# Tuning a nanobody against a Rubinisphaera protein

The starting design is a 120-residue nanobody that sits on a face made mostly of strands in a carboxypeptidase regulatory-like domain-containing protein from Rubinisphaera. All structures and binding outcomes here are computed, not measured.

Target: MLWNVRGLCAVMALLWAIPGCGGGDNGPQTYQVSGLVTYAGKPVSSGRIAFLPPADAGGPSYLFELNEGRYTGEVSAGQKRVEIYGTFETGEMESDDTGEKQIPVLETLPDKYNQSSELEVTISEGNNEDVNFELE

Starting design: QVQLVESGGGLVQAGGSLRLSCAASGSKRPILEMGWYRQAPGKQREVVATSLGPDWTNYADSVKGRFTISRDNDKNTVDLQMNNLKPEDTADYYCRARVWITSALSYDYWGQGTQVTVSS

Predicted complex (target, then binder):
């Protein structure tokens, strides 16, 4: 039962990871995009990556989940602004809610990768593999 | 444990406005996403609005143009400005936060809800 539930959750999460495609009955052609997101050399284990139209342009936006730093989905061609939401371990430890375990302290990625994003990428027609973001 | 406290509900005439507020406290674990959901009597709970970041907000079709969500990451709050309220907006409104427990795992926390009643 747990294994079937895990499989179902993964499928549901994958469907949610491509909401822009679902909303695009009349939207532009999209192309496969995949890559790896790292921060200070370590994968961003979980979070979200968003592809948005340029600041002065309209158009669809696309949101995908990060899984061990990797993402995949479909995005229309052209220049995109990118926002990345995730965490990193500071190296410090703290107690969990029960006091029984020490867990790593987490912080969110710097605002220049999300709230005040400086990230951009151009999506080509055709497959876009290894569209990586090495954040520092 | 993360605790979510909603405020700002009440009784309002159709065409009026209310502002809901939700504050997260009790843990310094980072929050991925915050949002507002509602449940009218006899209906399923539905999403109203969510915020991942300043450029990524999502709204139910029934509230677009009338409701505005805003999030303050420094205070871990999320507000819902509700304008031009209609009787159909009558519901219990719930705050939700998705919180990272580990770098790879997140969990959803819910508030107790605040009642909004819109009279005609």
């Amino acid at each position: 039962m747990l294994w079937n539930v895990r499989g179902l959750c993964a499928v549901m999460a994958l469907l949610w990871a491509i909401p822009g495609c679902g909303g695009g009955d009349n939207g532009p052609q999209t192309y496969q995009v995949s890559g790896l997101v790292t921060y200070a050399g370590k994968p961003v284990s979980s979070g979200r990556i968003a592809f948005l139209p340029p600041a002065d342009a309209g158009g669809p936006s696309y949101l995908f989940e990060l899984n061990e730093g990797r993402y995949t989905g479909e995005v229309s061609a052209g220049q995109k602004r990118v926002e990345i939401y995730g965490t990193f371990e500071t190296g410090e430890m703290e107690s969990d809610d029960t006091g029984e375990k020490q867990i790593p302290v987490l912080e969110t990625l710097p605002d220049k990768y999300n709230q005040s994003s400086e990230l951009e990428v151009t999506i080509s027609e055709g497959n876009n593999e290894d569209v990586n973001f090495e954040l520092e | 444990q993360v605790q979510l406290v909603e405020s700002g509900g009440g009784l309002v005439q159709a065409g009026g406005s209310l502002r809901l507020s939700c504050a997260a406290s009790g843990s310094k674990r980072p929050i991925l996403e915050m949002g507002w959901y509602r449940q009218a009597p006899g209906k399923q709970r539905e999403v109203v609005a969510t915020s991942l970041g300043p450029d990524w907000t999502n709204y139910a079709d029934s509230v677009k143009g009338r409701f505005t969500i805003s999030r303050d990451n420094d205070k871990n709050t999320v507000d819902l400005q509700m304008n031009n309220l209609k009787p159909e907006d009558t519901a219990d409104y719930y705050c939700r936060a998705r919180v990272w427990i580990t770098s790879a795992l997140s969990y959803d926390y819910w508030g107790q809800g605040t009642q909004v009643t819109v009279s005609s």

Numbering is sequential along each chain, without an antibody scheme. All three binding loops meet the target. In CDR1, Arg29 and Glu33 form salt bridges with target Glu94 and Arg48, respectively. CDR2 lies against target Leu63 and its neighbours, while CDR3 lays Trp100 across target Tyr85, Gly86 and Thr87.

Each mutant is built on and compared with the working design, the best so far. Mutations carry forward only when the prediction improves.

## 1. G53P+S103V

Binder Gly53 grazes target Tyr85, and Ser103 hydrogen-bonds through its backbone to target Ser46. Could G53P+S103V boost affinity?

Prediction: No, it likely reduces binding greatly. No reliable pose emerges. Proline may restrict the CDR2 turn, or valine may disturb CDR3.

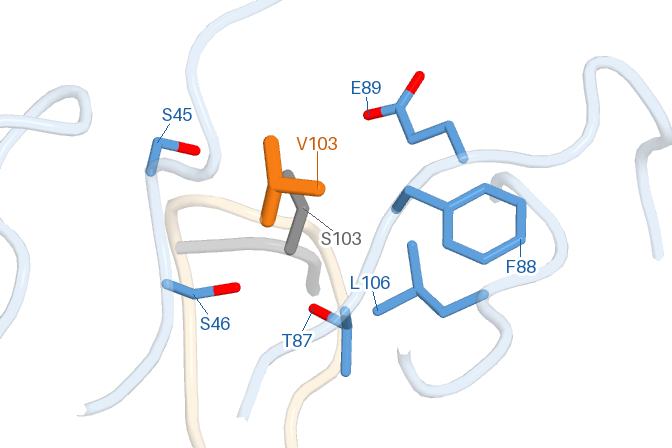
S103V, with the old side chain gray, the new one orange, and target residues including Ser46 and Thr87 blue. Dashes in these pictures mark polar contacts in a single prediction; some don't hold up in repeat predictions, and the text doesn't count them.

## 2. W56F+S106L

Binder Trp56 rests on target Ser61, Tyr62 and Leu63, while binder Ser106 has no lasting contact. What is the effect of W56F+S106L on binding?

Prediction: Positive. This becomes the working design. Phe56 keeps target Ser61 and Leu63 and trades Tyr62 for target Ala50 and Leu52, suggesting that the smaller ring suits this hydrophobic patch. Binder Leu106 brushes target Ser46, against which binder Trp100 now also packs. Either mutation could supply the gain.

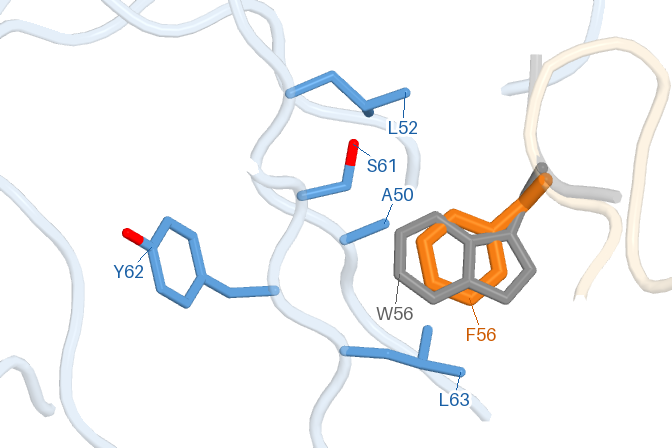
W56F beside target Ala50, Leu52, Ser61, Tyr62 and Leu63.

## 3. P30G+D55L

Binder Pro30 lies against target Thr87 and Leu106, and Asp55 forms a salt bridge with target Arg81, near Glu83. Would the nanobody bind better or worse after P30G+D55L?

Prediction: Far worse, apparently. The binder cannot be placed with confidence. Glycine probably loosens CDR1, and leucine cannot pair with arginine's charge.

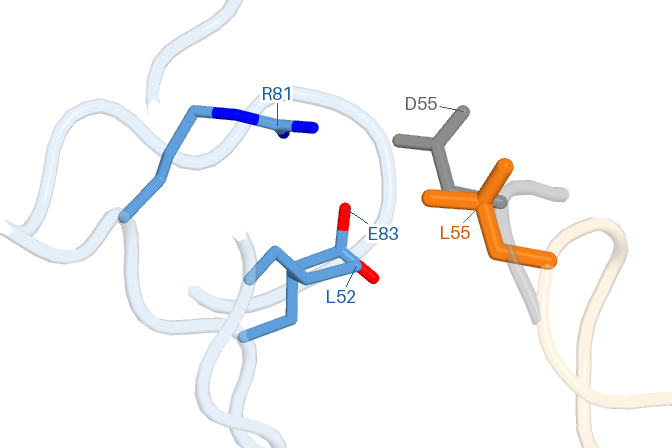
D55L near target Leu52, Arg81 and Glu83.

## 4. G26N+S103T

Binder Gly26 skims target Asp97, and the Ser103 backbone bonds to target Ser46. Does G26N+S103T enhance binding?

Prediction: No, binding is essentially unaltered. Thr103 retains the backbone bonds and adds packing against target Thr87 and Phe88. Asn26 has no steady partner, and binder Arg29 loses contact with target Ile103, so gains and losses may cancel.

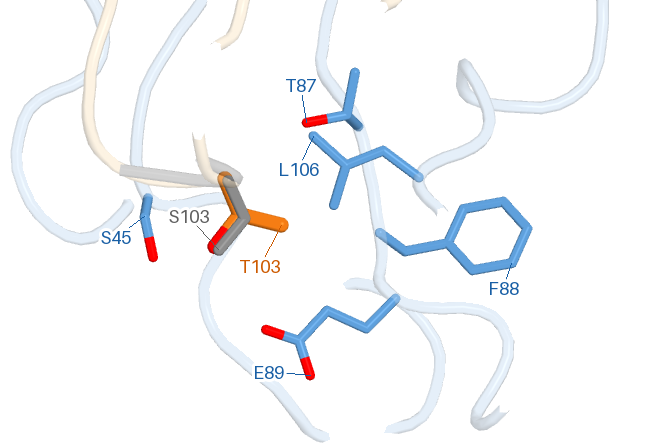
S103T beside target Thr87, Phe88 and Glu89.

## 5. F56D+S103L

Binder Phe56 covers target Ala50, Leu52, Ser61 and Leu63, while Ser103 bonds to target Ser46. Does F56D+S103L damage binding?

Prediction: It does; binding suffers severely. No dependable pose remains. Burying aspartate's charge on a largely nonpolar patch is probably costly, though Leu103 may contribute.

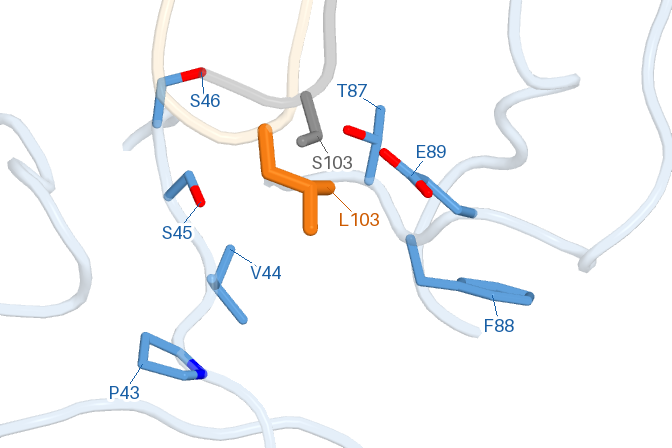
S103L laid onto the earlier pose, near target Ser45, Ser46 and Thr87.

## 6. S27P+F56D

Binder Ser27 just reaches target Asp97, and Phe56 occupies the patch around target Leu63. Could S27P+F56D strengthen binding?

Prediction: No, it likely weakens binding sharply. The pose is again uncertain. Two large losses sharing F56D point toward the aspartate, although neither isolates it.

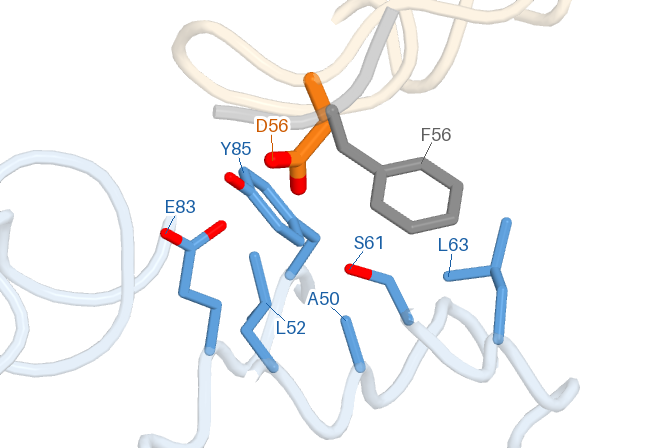
F56D laid onto the earlier pose, facing target Ala50, Leu52 and Leu63.

## 7. R29F+L52G

Binder Arg29 pairs with target Glu94, touches target Ile103 and Leu106, and bonds to the backbone of target Pro104. Binder Leu52 contacts target Arg48, Leu63 and Tyr85. What is the effect of R29F+L52G?

Prediction: Strongly negative. No convincing complex forms. Phenylalanine cannot make arginine's polar bonds, and glycine removes leucine's packing, so either could be responsible.

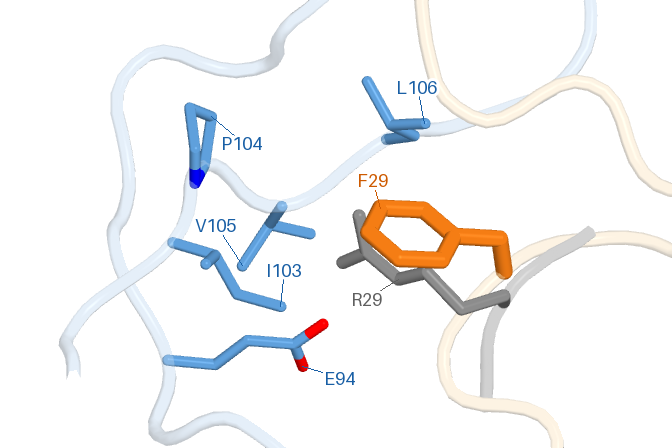
R29F laid onto the earlier pose, near target Glu94, Ile103 and Pro104.

## 8. L52P+D55F

Binder Leu52 sits against target Arg48, Leu63 and Tyr85, and Asp55 pairs with target Arg81. Would binding be better or worse after L52P+D55F?

Prediction: Worse, apparently. Pro52 keeps target Arg48 and Leu63 but loses Tyr85, while Phe55 rests on target Gln115. Binder Pro54 shifts from target Gln115 to Tyr85, and binder Arg98 gains a salt bridge with target Glu65. These contacts seem not to replace the Arg81 bridge and leucine's packing.

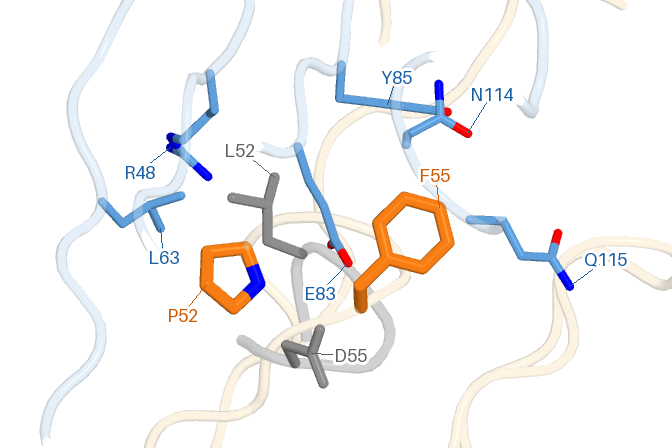
L52P+D55F near target Arg48, Tyr85 and Gln115, with the old binder laid onto the new pose.

## 9. S103G+L106P

Binder Ser103 bonds to target Ser46, which binder Leu106 touches lightly. Does S103G+L106P enhance binding?

Prediction: No, it reduces binding greatly. The model finds no trustworthy pose. Glycine adds flexibility and proline constrains the backbone, so either may unsettle CDR3.

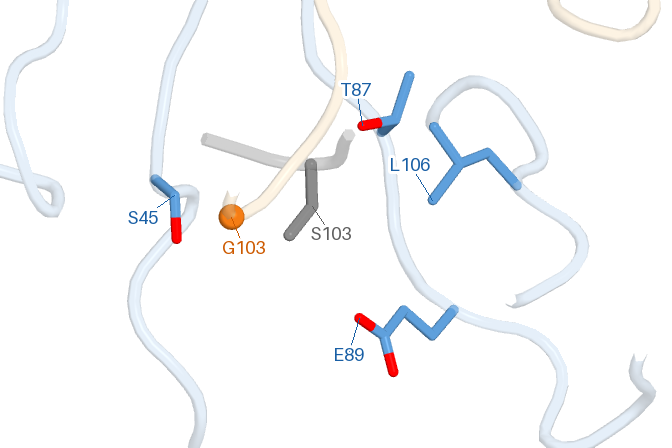
S103G laid onto the earlier pose, near target Ser45, Thr87 and Glu89.

## 10. L52W+W100Y

Binder Leu52 meets target Arg48, Leu63 and Tyr85. Binder Trp100 hydrogen-bonds to target Ser46 and covers Tyr85 through Thr87. Is L52W+W100Y damaging?

Prediction: It is; binding suffers heavily. No clear pose results. Tryptophan may crowd position 52, and tyrosine may not reproduce the indole's shape and hydrogen bonding at 100.

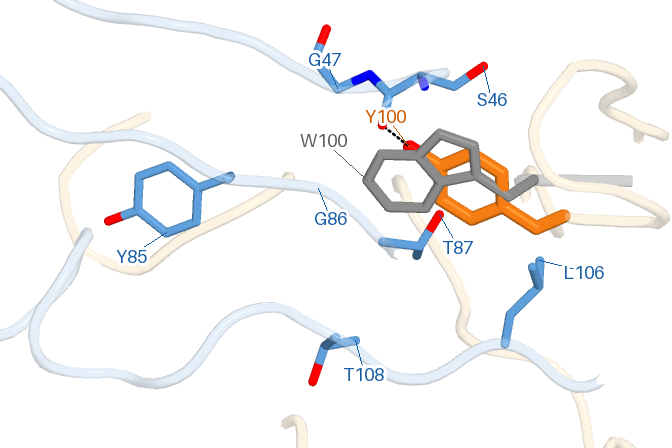
W100Y beside target Ser46, Tyr85, Gly86 and Thr87.

## 11. L52P+A104H

Binder Leu52 lies on target Arg48, Leu63 and Tyr85, while Ala104 grazes target Ser45 and Ser46. Could L52P+A104H boost affinity?

Prediction: No, it likely lowers affinity steeply. The binder has no settled placement. L52P retains a pose in mutant 8, so histidine's bulk may add a penalty here.

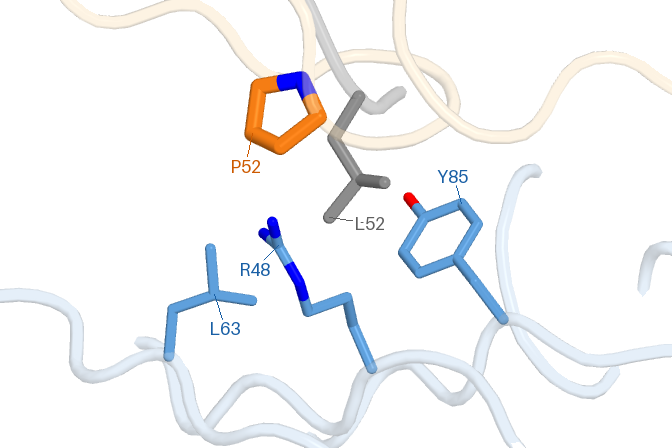
L52P laid onto the earlier pose, against target Arg48, Leu63 and Tyr85.

## 12. R98Q+T102M

Binder Arg98 sits close to target Arg48, and Thr102 only brushes target Leu106. What is the effect of R98Q+T102M?

Prediction: Positive. Both mutations join the working design. Gln98 hydrogen-bonds to target Arg48, and Met102 packs against target Ile103. Relief of repulsion between positive charges and methionine's longer nonpolar reach are both plausible causes, and this mutant cannot separate them.

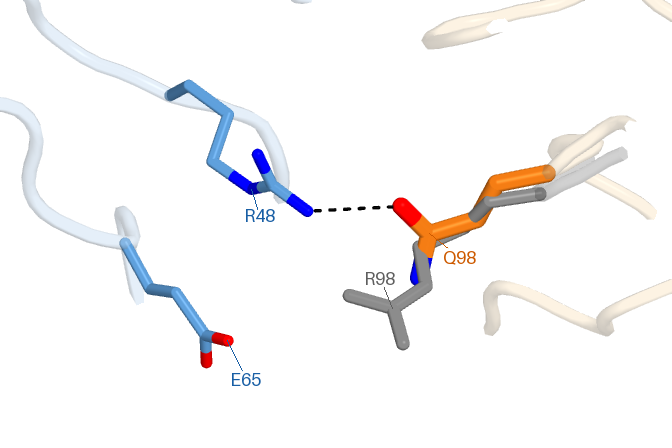
R98Q near target Arg48 and Glu65.

## 13. L32Y+T50M

Binder Leu32 leans on target Arg48, while binder Thr50 makes no steady contact. Would the nanobody bind better or worse after L32Y+T50M?

Prediction: Much worse, apparently. No pose is well supported. Tyrosine may be too large beside target Arg48, or methionine may disturb the nanobody's own packing.

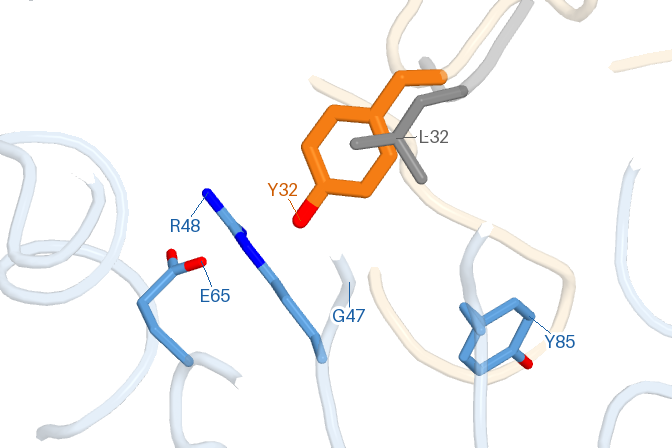
L32Y beside target Gly47, Arg48, Glu65 and Tyr85.

## 14. L32V+T57P

Binder Leu32 contacts target Arg48, and binder Thr57 has no regular target partner. Does L32V+T57P enhance binding?

Prediction: No, it reduces binding drastically. The complex is poorly defined. Valine may fall short of target Arg48, while proline may distort the backbone next to binder Phe56.

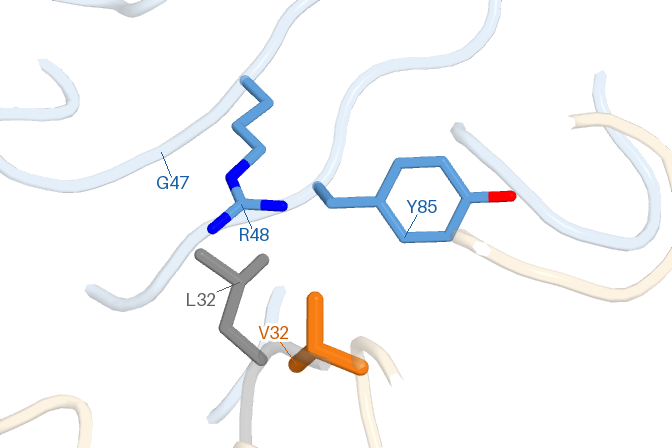
L32V beside target Gly47, Arg48 and Tyr85.

## 15. F56W+T57I

Binder Phe56 touches target Ala50, Leu52, Ser61 and Leu63, while its neighbour Thr57 holds no contact. Does F56W+T57I damage binding?

Prediction: It doesn't; binding is stable, and the working design stays. Trp56 trades target Leu52 for Tyr62, Ile57 finds no partner, and binder Asp55 gains packing against target Glu83. Either aromatic ring seems acceptable, which cautions against crediting W56F alone for mutant 2.

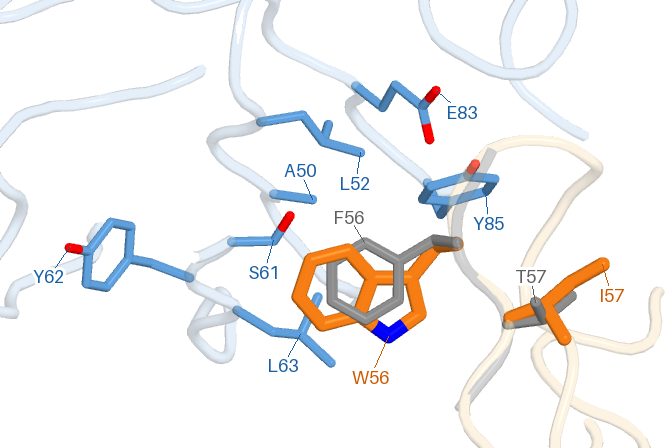
F56W+T57I near target Ala50, Ser61, Tyr62 and Leu63.

## 16. F56Q+M102V

Binder Phe56 covers the patch around target Leu63, and Met102 reaches target Ile103. Could F56Q+M102V tighten binding?

Prediction: No, it likely weakens binding greatly. No reliable pose appears. Glutamine is uncharged, so losing the ring may be costly in itself, though the shorter valine could also lose its contact.

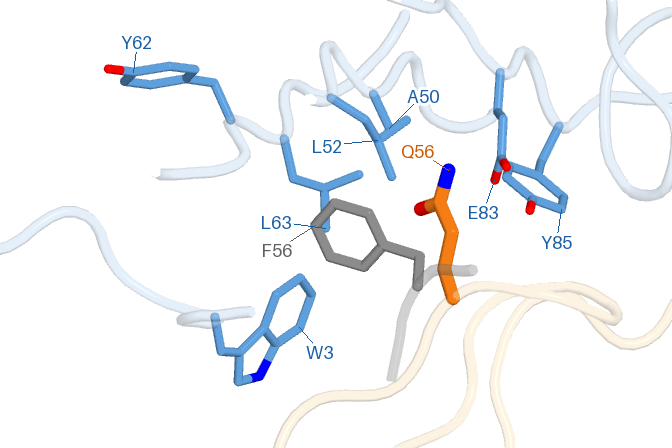
F56Q laid onto the earlier pose, near target Ala50, Leu52 and Leu63.

## 17. T50M+W100L

Binder Thr50 lacks a lasting contact, whereas Trp100 bonds to target Ser46 and spans Tyr85 through Thr87. What is the effect of T50M+W100L?

Prediction: Strongly negative. The binder's placement becomes uncertain. Leucine lacks the indole's broad face and hydrogen-bond donor, a likely cause, but T50M also appears in mutant 13 and may share the blame.

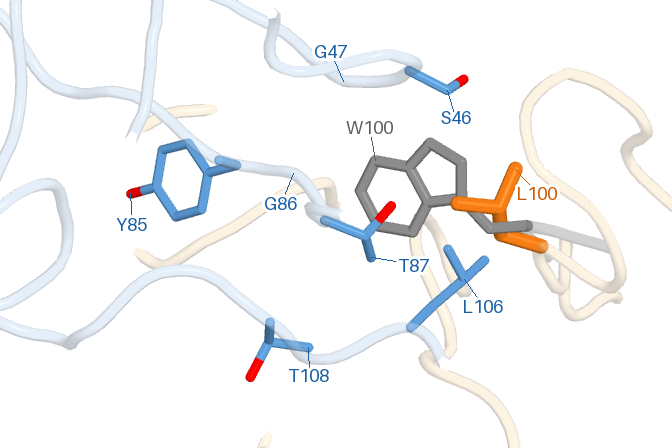
W100L beside target Ser46, Tyr85 and Thr87.

## 18. W100Q+L106H

Binder Trp100 engages target Ser46 and Tyr85 through Thr87, while binder Leu106 skims that same serine. Does W100Q+L106H harm binding?

Prediction: It does; binding suffers badly. No credible pose is found. Glutamine can donate a hydrogen bond but probably cannot replace the ring's packing. Histidine's share is unresolved.

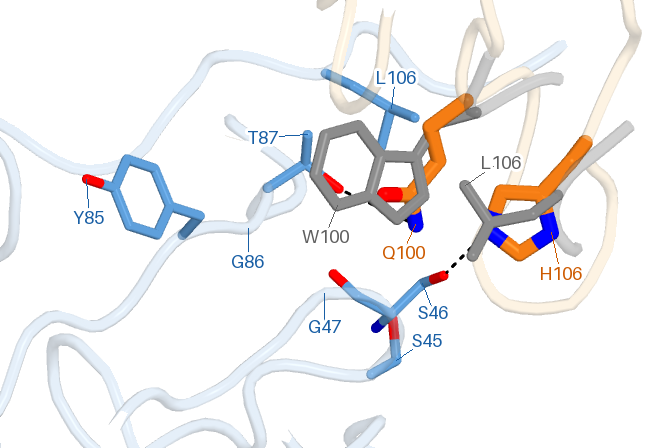
W100Q+L106H near target Ser45, Ser46, Tyr85 and Thr87.

## What this target wants from a binder

The best design overall is mutant 12, carrying W56F+R98Q+T102M+S106L. It is predicted to bind better than the starting design, with a confidently modelled interface.

Final design: QVQLVESGGGLVQAGGSLRLSCAASGSKRPILEMGWYRQAPGKQREVVATSLGPDFTNYADSVKGRFTISRDNDKNTVDLQMNNLKPEDTADYYCRAQVWIMSALLYDYWGQGTQVTVSS

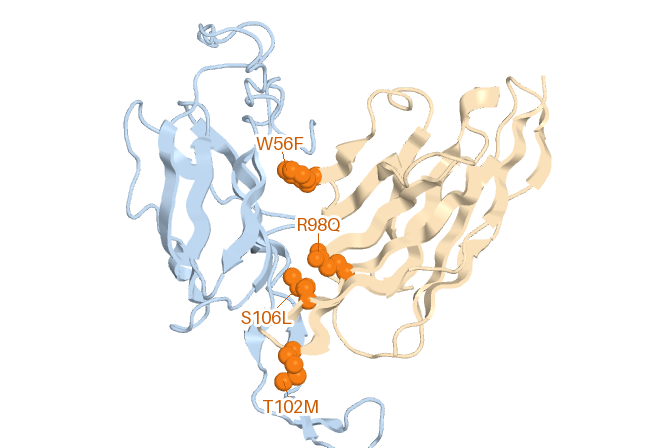
The final complex, with the target pale blue, the binder pale orange, and side chains that differ from the start as orange spheres.

The predictions favor two aromatic anchors on the binder: phenylalanine or tryptophan at 56, on the patch around target Leu63, and tryptophan at 100, between target Ser46 and the Tyr85 strand. Around target Arg48, they favor binder leucines at 32 and 52 for packing, Glu33 for opposite charge, and neutral Gln98 for hydrogen bonding.

The favored design also keeps salt bridges from binder Arg29 and Asp55 to target Glu94 and Arg81, with nonpolar contacts from binder Pro30 and Met102. Binder position 103 bonds through its backbone and accepts serine or threonine. Binder Leu106 is retained, though its faint contact explains little.

Mutants fare poorly in the predictions when they put polar side chains in place of the aromatic anchors, resize Leu32, Leu52 or Trp100 on the binder, remove its salt bridges at 29 or 55, or introduce proline or glycine into its loops. Because every mutant carries two mutations, these preferences for individual positions remain inferences.